Biochemist: The target is a eukaryotic glutaredoxin domain-containing protein: MVFSKSYCPYCKATKTLLRDMNATFEVYELDKESDGSAIQDALEEISNQRTVPNVFIGQKHIGGNSDLQALKKTALPGMLQKANAL

The starting binder is a nanobody: QVQLVESGGGLVQPGGSLRLSCVDSRSIDDAVLMNWYRQAPGKERELVAALILESLPLYADSVKGRFTISRDNAKNTVYLQMRDLKPEDTAVYYCNLVRRGESEGTPWGQGTQVTVSS

A model of the two together, with the target as the first chain:
């Protein structure tokens, strides 16, 4: 799951990485719906991250684009396989 | 009225279990965010569980592994299953929902009291 804003370049980078790995993932564009700010508030309180992209794999909070990119050659493929995203 | 009704609280011993219910008079099918908060005396209300987009349950660290949020759309009900209850879980528990396209959640109800004491 990727919480995103449609205009955000880091959100695009995150989607590109996951797509290039052939991962299955869902995207919610927080800027496209009036409920986006309420979801973002809940994410901030529970995950301690308000910024986008905000990435969850297998219900585990991964973080933003930099966190995901740091994992791509190490733990990320295994996390995606365990979540049936590969 | 647009008001959620919380129920299922009570007095329970440490280690015990309770299941809280939150019933909406309207359908919950279009809810994109379902929250459970708690407020202990003298403390601020805190979010303890959230169900986002029907598929992503998130929990505060203090309750992770012990609480489970779920929904039953046929009954217009959100549940909070609480296990291994501790004295620090003592609070009034509130739910609220955010529906698709709405910027604000439902009004706060009266809440349901959970007391964990030997």
């Amino acid at each position: 799951m990727v919480f995103s804003k449609s205009y955000c370049p880091y959100c695009k980078a995150t989607k590109t990485l996951l797509r290039d790995m052939n991962a299955t993932f869902e995207v919610y564009e927080l800027d496209k719906e009036s409920d986006g700010s309420a979801i973002q508030d809940a994410l901030e309180e529970i995950s301690n991250q308000r910024t986008v992209p905000n990435v969850f794999i297998g219900q585990k909070h991964i973080g933003g684009n930099s966190d995901l990119q740091a994992l791509k050659k190490t733990a990320l493929p295994g996390m995606l396989q365990k979540a049936n995203a590969l | 009225q647009v008001q959620l009704v919380e129920s299922g609280g009570g007095l329970v011993q440490p280690g015990g279990s309770l299941r809280l219910s939150c019933v909406d008079s309207r359908s919950i099918d279009d809810a994109v965010l379902m929250n459970w908060y708690r407020q202990a005396p003298g403390k601020e209300r805190e979010l303890v569980a959230a169900l986002i987009l029907e598929s992503l349950p998130l929990y505060a660290d203090s309750v992770k592994g012990r609480f489970t949020i779920s929904r039953d759309n046929a009954k217009n009900t959100v549940y909070l299953q609480m296990r291994d209850l501790k004295p620090e879980d003592t609070a009034v528990y509130y739910c609220n929902l955010v529906r698709r396209g709405e910027s604000e959640g439902t009004p706060w109800g009266q809440g349901t009291q959970v007391t964990v004491s030997s």

How does it sit?

Structural biologist: Every structure and binding change here is computed from predicted interfaces, not measured. Numbering runs sequentially along each chain rather than following an antibody scheme, and residues are the binder's unless I assign them to the target.

In CDR1, V32 rests on target D35 and I39, and L33 on target A38, I39 and A42, all helical residues. Framework L47 covers target A42, E45 and I46, with a backbone hydrogen bond to that glutamate. In CDR2, I52 meets target F3 and L43, L53 target M1 and Y28, L56 target F3, F56 and Q59, P57 target Q59, and L58 target I46 and F56. CDR3 sets V98 against target A38, while G101 makes backbone hydrogen bonds to target S34 and D35.

Biochemist: Is the G105P variant a better binder than the starting design?

Structural biologist: Yes, it is predicted to be better, and it becomes the baseline. Neither residue at this CDR3 position keeps a steady contact with the target, so contacts don't explain the gain. Proline may help by stiffening the loop.

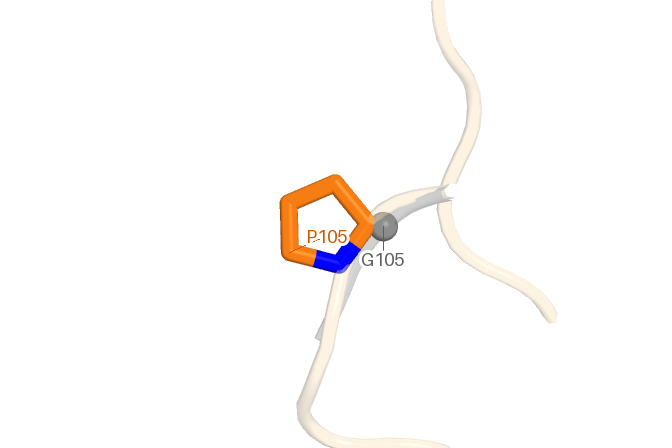
G105P, with the old residue gray and the new one orange; target residues, otherwise blue, are too distant to be drawn. Each close-up shows one of several predicted models, with close polar atoms joined by dashes; the description keeps to bonds found in a majority of the models.

Biochemist: Do V32G and Y59W reduce the hold on the target?

Structural biologist: Yes, the modelled hold is reduced, so the baseline stays. Glycine gives up most of valine's packing on target D35 and I39, while tryptophan, like tyrosine, only grazes target I46. G101 also loses its bond to target D35, although E102 gains one to target S34 and I52 reaches target I39. Removing the CDR1 side chain is a plausible cause, but neither substitution is isolated.

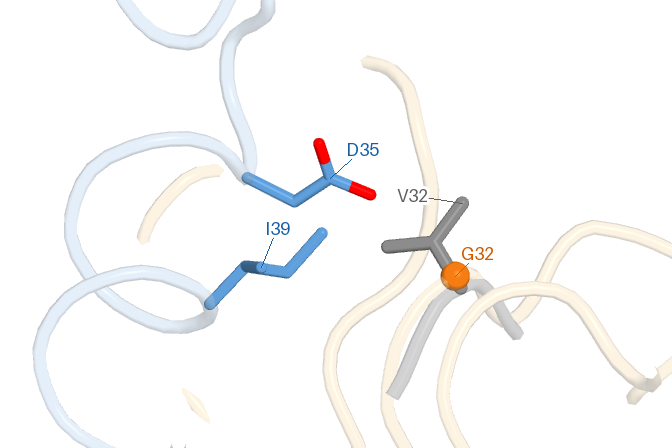
V32G beside target D35 and I39.

Biochemist: How would binding shift with L33P, N35H and L58D?

Structural biologist: It would likely weaken sharply, and the prediction settles on no reliable pose. In the baseline, L33 lies on the target helix, N35 brushes target A42, and L58 covers target I46 and F56. Proline could distort CDR1, and aspartate would put a charge against nonpolar groups, but I can't separate their effects.

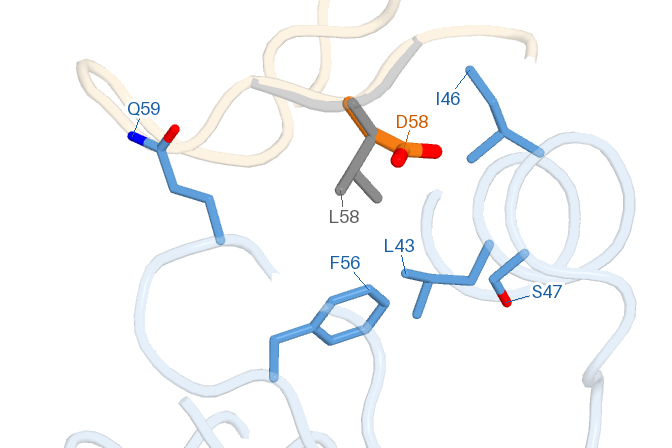
L58D laid onto the earlier design's pose, near target L43, I46, S47, F56 and Q59.

Biochemist: Do A50V and P57Y make it bind better?

Structural biologist: Yes, predicted binding goes up, and both CDR2 substitutions join the baseline. Alanine hardly reaches target I46, whereas the larger valine packs against it. Position 57 trades packing on target Q59 for a backbone hydrogen bond to it, and S55 gains one too. Fuller nonpolar packing, a backbone freed from proline's ring, or both could be responsible.

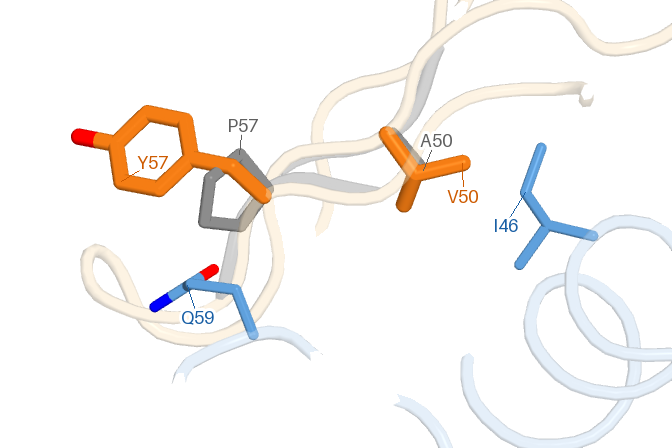
A50V and P57Y with target I46 and Q59.

Biochemist: What happens if we go with Y59N and S103T?

Structural biologist: Computed binding gets weaker, so neither is kept. Position 59 still only skims target I46. In CDR3, threonine packs on target S34, where serine just brushes target S34 and A38, and Y57 adds packing on target Q59. These added contacts don't explain the decline.

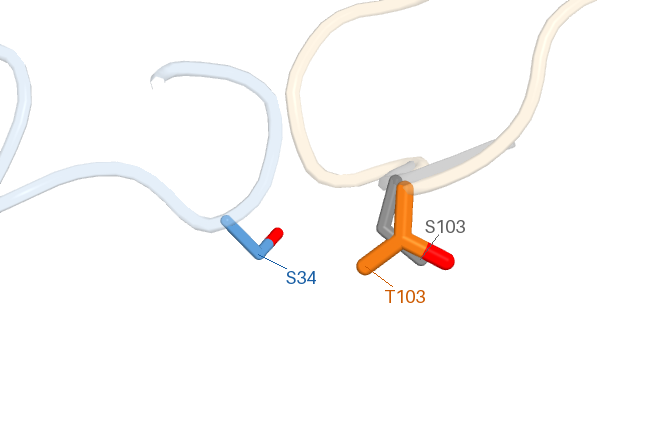
S103T next to target S34.

Biochemist: Is the L56V variant a better binder than the baseline?

Structural biologist: No, it is predicted to be far poorer. Leucine in this CDR2 position spans target F3, F56 and Q59. Valine keeps both aromatic rings but exchanges target Q59 for target M1, while I52 picks up target I39. Valine is shorter and branches nearer the backbone, so I infer that shape matters here beyond being hydrophobic.

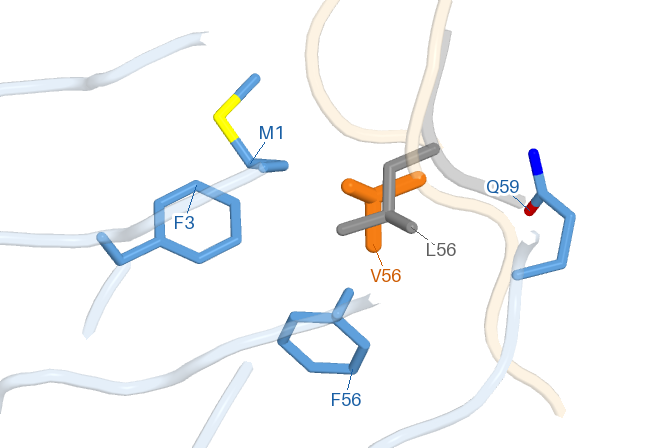
L56V among target M1, F3, F56 and Q59.

Biochemist: Does pairing L56V with Y59E reduce the hold?

Structural biologist: Yes, the expected hold is greatly reduced. Valine makes the same exchange of contacts, and glutamate stays at the fringe of target I46, as tyrosine does. L56V alone is enough for a large loss, and Y59E doesn't rescue it.

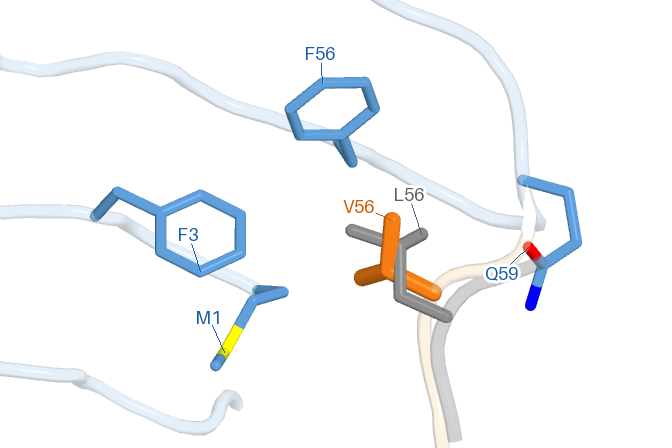
L56V in the paired variant, with target M1, F3, F56 and Q59.

Biochemist: How would binding shift with L53H?

Structural biologist: It is predicted to weaken greatly. Leucine lies against target M1 and Y28, and histidine retains only the tyrosine, though I52 gains target I39. A flat, more polar ring probably suits this patch on the target's strands less well than a flexible hydrocarbon that also reaches the methionine.

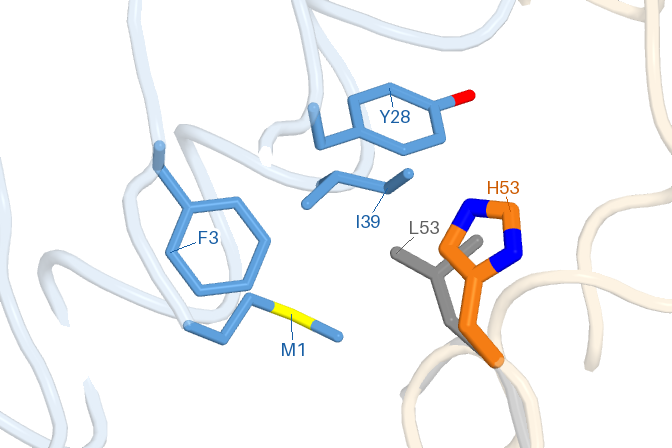
L53H near target M1, F3, Y28 and I39.

Biochemist: Do L56F, G101S and S103N make it bind better?

Structural biologist: No, it binds much worse in the model. Phenylalanine keeps leucine's partners and adds target M1. Serine at 101 loses the backbone bond to target D35, while N103 packs against and hydrogen-bonds to target S34. R100 gains a salt bridge with target E33, and Y57 packs on target Q59. The added contacts evidently don't compensate, though this variant alone can't locate the damage.

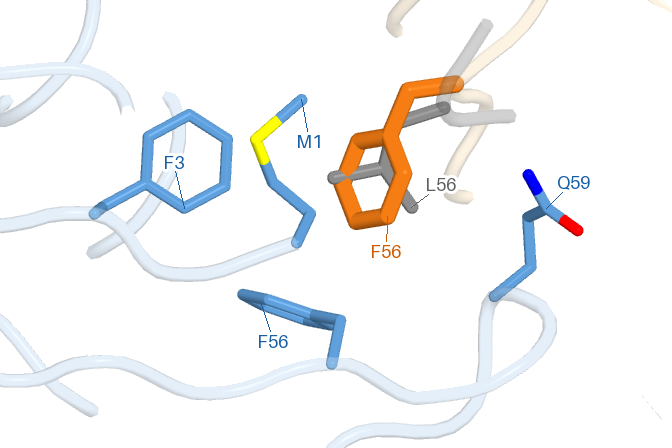
L56F surrounded by target M1, F3, F56 and Q59.

Biochemist: What happens with L56F alone?

Structural biologist: Predicted binding gets much weaker, even without the CDR3 substitutions. The ring again touches target M1, F3, F56 and Q59, and Y57 again packs on target Q59, so lost contacts aren't the explanation. With both smaller valine and larger phenylalanine faring badly, the site seems to fit leucine's shape closely.

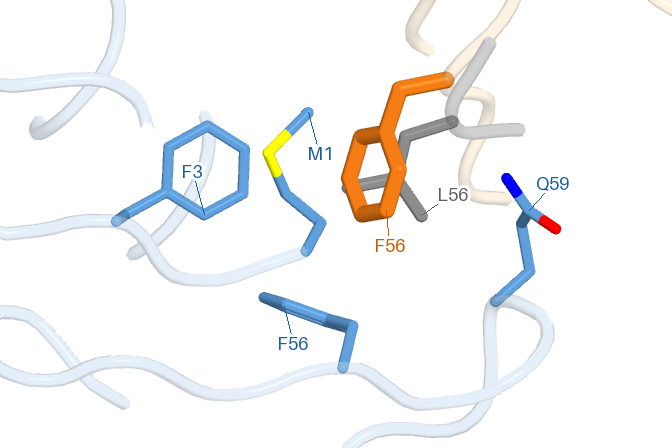
L56F as a single substitution, with target M1, F3, F56 and Q59.

Biochemist: Is a variant with I52N, L56S and R99E a better binder?

Structural biologist: No, it is computed to be far poorer, with no dependable placement on the target. Polar groups replace I52 and L56, which normally share target F3 and cover its nonpolar neighbours. R99E also reverses a charge near the target's acidic D35. Lost hydrophobic burial and repulsion could both contribute.

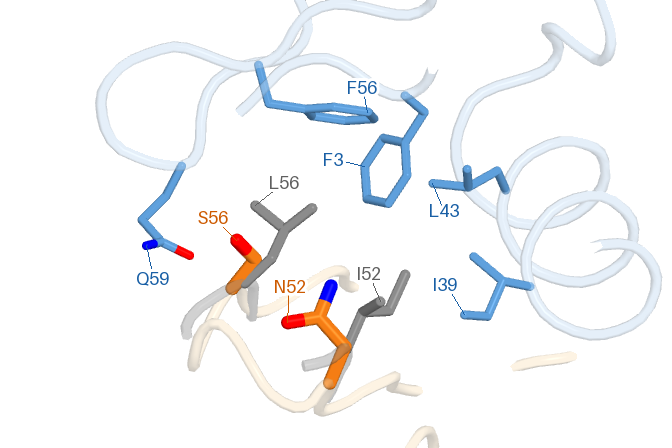
I52N and L56S laid onto the earlier design's pose, near target F3, I39, L43, F56 and Q59.

Biochemist: Do L53A, L56W and G101R reduce the hold?

Structural biologist: Yes, the predicted hold drops steeply, and the pose is too uncertain to assign new contacts. Alanine removes most of the side chain that meets target M1 and Y28. Tryptophan may crowd target F3 and F56, and arginine may disturb the backbone bond to target D35. Their individual shares are unknown.

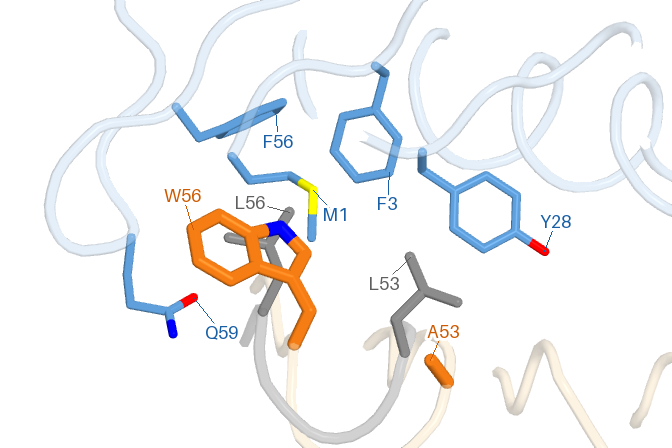
L56W and L53A with target M1, F3, Y28, F56 and Q59.

Biochemist: How would binding shift with G101Y?

Structural biologist: It would likely weaken, according to the model. The backbone hydrogen bond moves from target D35 to target S34, and I52 gains target I39. Glycine allows backbone angles that tyrosine disfavors, so the substitution may pull CDR3 out of a useful arrangement.

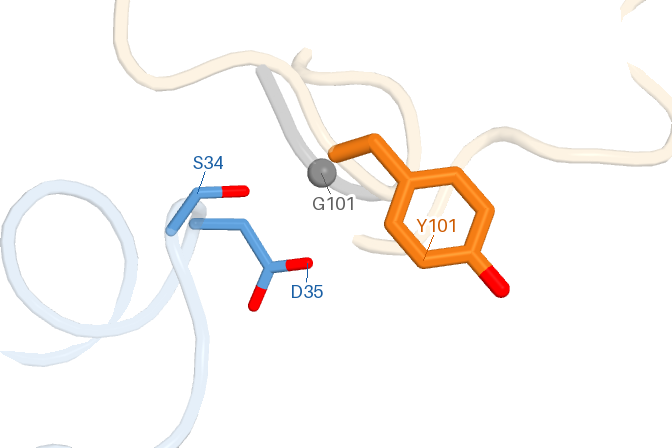
G101Y beside target S34 and D35.

Biochemist: Does L33G make it bind better?

Structural biologist: No, it is expected to bind worse. Leucine covers target A38, I39 and A42, while glycine only grazes the isoleucine. V98 gains target I39 and P105 gains target A38, apparently without making up the loss. The target's small alanines probably leave room that a sizeable nonpolar side chain fills well.

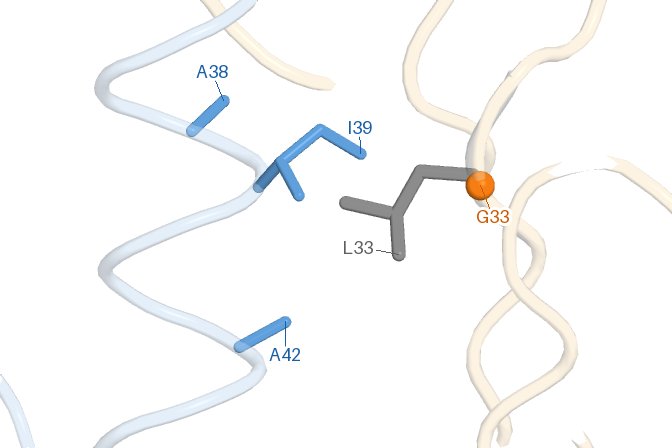
L33G facing target A38, I39 and A42.

Biochemist: What happens with S55A, L56F and S103W?

Structural biologist: Modelled binding gets far weaker. Alanine preserves the bond to target Q59, as a backbone interaction allows. Tryptophan packs on target S34, Y57 on target Q59, and phenylalanine again adds target M1. L56F is already costly alone, and its companions don't offset it.

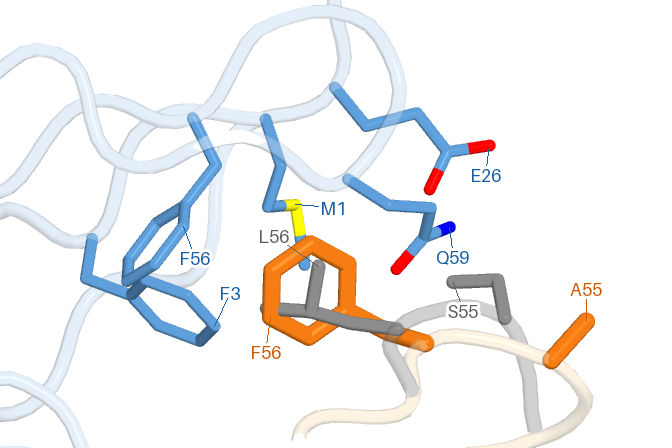
L56F and S55A near target M1, F3, E26, F56 and Q59.

Biochemist: Is the variant with S55Y, L56S and E102Q a better binder?

Structural biologist: No, it is predicted to be much poorer, and no trustworthy pose emerges. In the baseline, S55 bonds to target Q59, and E102 lightly touches target S34 and D35. I suspect small, polar serine cannot replace L56 against the target's aromatic rings, though the other substitutions may contribute.

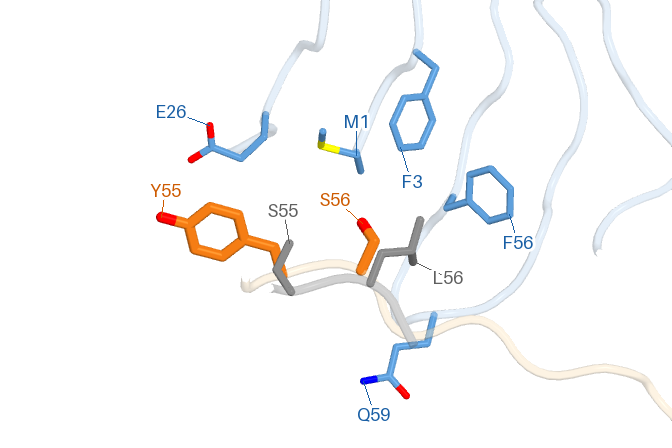
L56S and S55Y near target M1, F3, E26, F56 and Q59.

Biochemist: Do V32T, M34L and E104R reduce the hold?

Structural biologist: No, the predicted hold becomes firmer, and all three are kept. Threonine resembles valine in shape but carries a hydroxyl, and packing on target D35 becomes a hydrogen bond. Positions 34 and 104 have no steady target contact before or after. E102 forms a backbone-to-backbone bond with target D35 as G101 loses its own bond there, while I52 adds packing on target I39 and Y57 on target Q59. Threonine is an appealing explanation, but the credit belongs to the set.

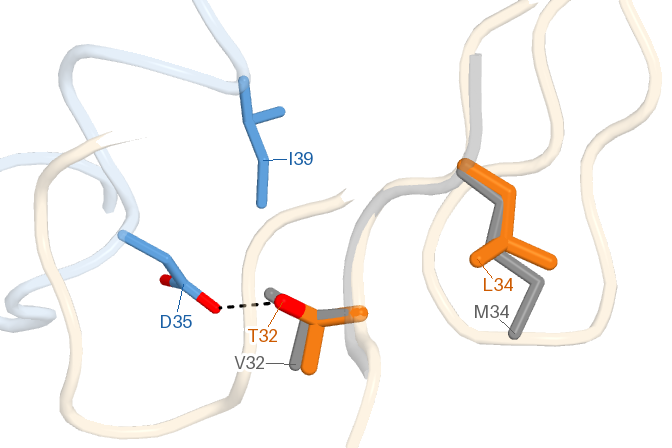
V32T and M34L with target D35 and I39.

Biochemist: Which design comes out best overall?

Structural biologist: That one, carrying V32T, M34L, A50V, P57Y, E104R and G105P. It is predicted to bind far better than the start, with a confidently modelled interface.

Its sequence is: QVQLVESGGGLVQPGGSLRLSCVDSRSIDDATLLNWYRQAPGKERELVAVLILESLYLYADSVKGRFTISRDNAKNTVYLQMRDLKPEDTAVYYCNLVRRGESRPTPWGQGTQVTVSS

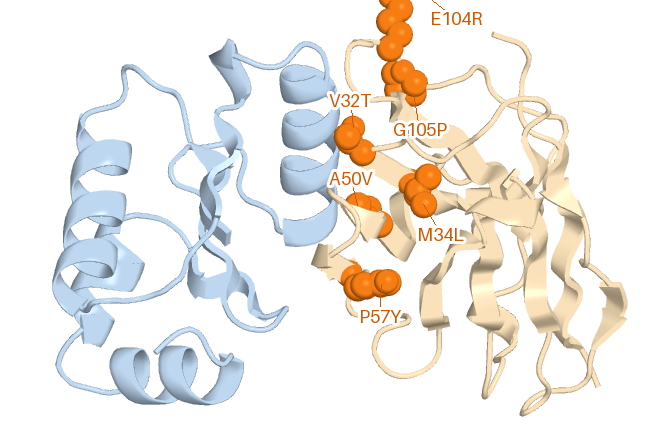
The final complex, with the target pale blue, the binder pale orange and side chains that differ from the start as orange spheres.

Biochemist: So what does this target want from a binder?

Structural biologist: The predictions favor well-fitted aliphatic side chains. The clearest cases are leucine at 56 against target F3 and F56, at 53 against target M1 and Y28, and at 33 on the target helix. L47, V50, I52 and L58 complete that nonpolar surface, though none is varied alone.

Around it, the favored design hydrogen-bonds to target Q59 through backbone contacts at 55 and 57, and to target D35 through T32 and the E102 backbone. In CDR3, the predictions prefer glycine at 101 and proline at 105.

They disfavor shrinking or enlarging L56, stripping the side chain from 33, and putting polar or charged groups into the nonpolar patch. Fit appears to matter more than touching additional target residues.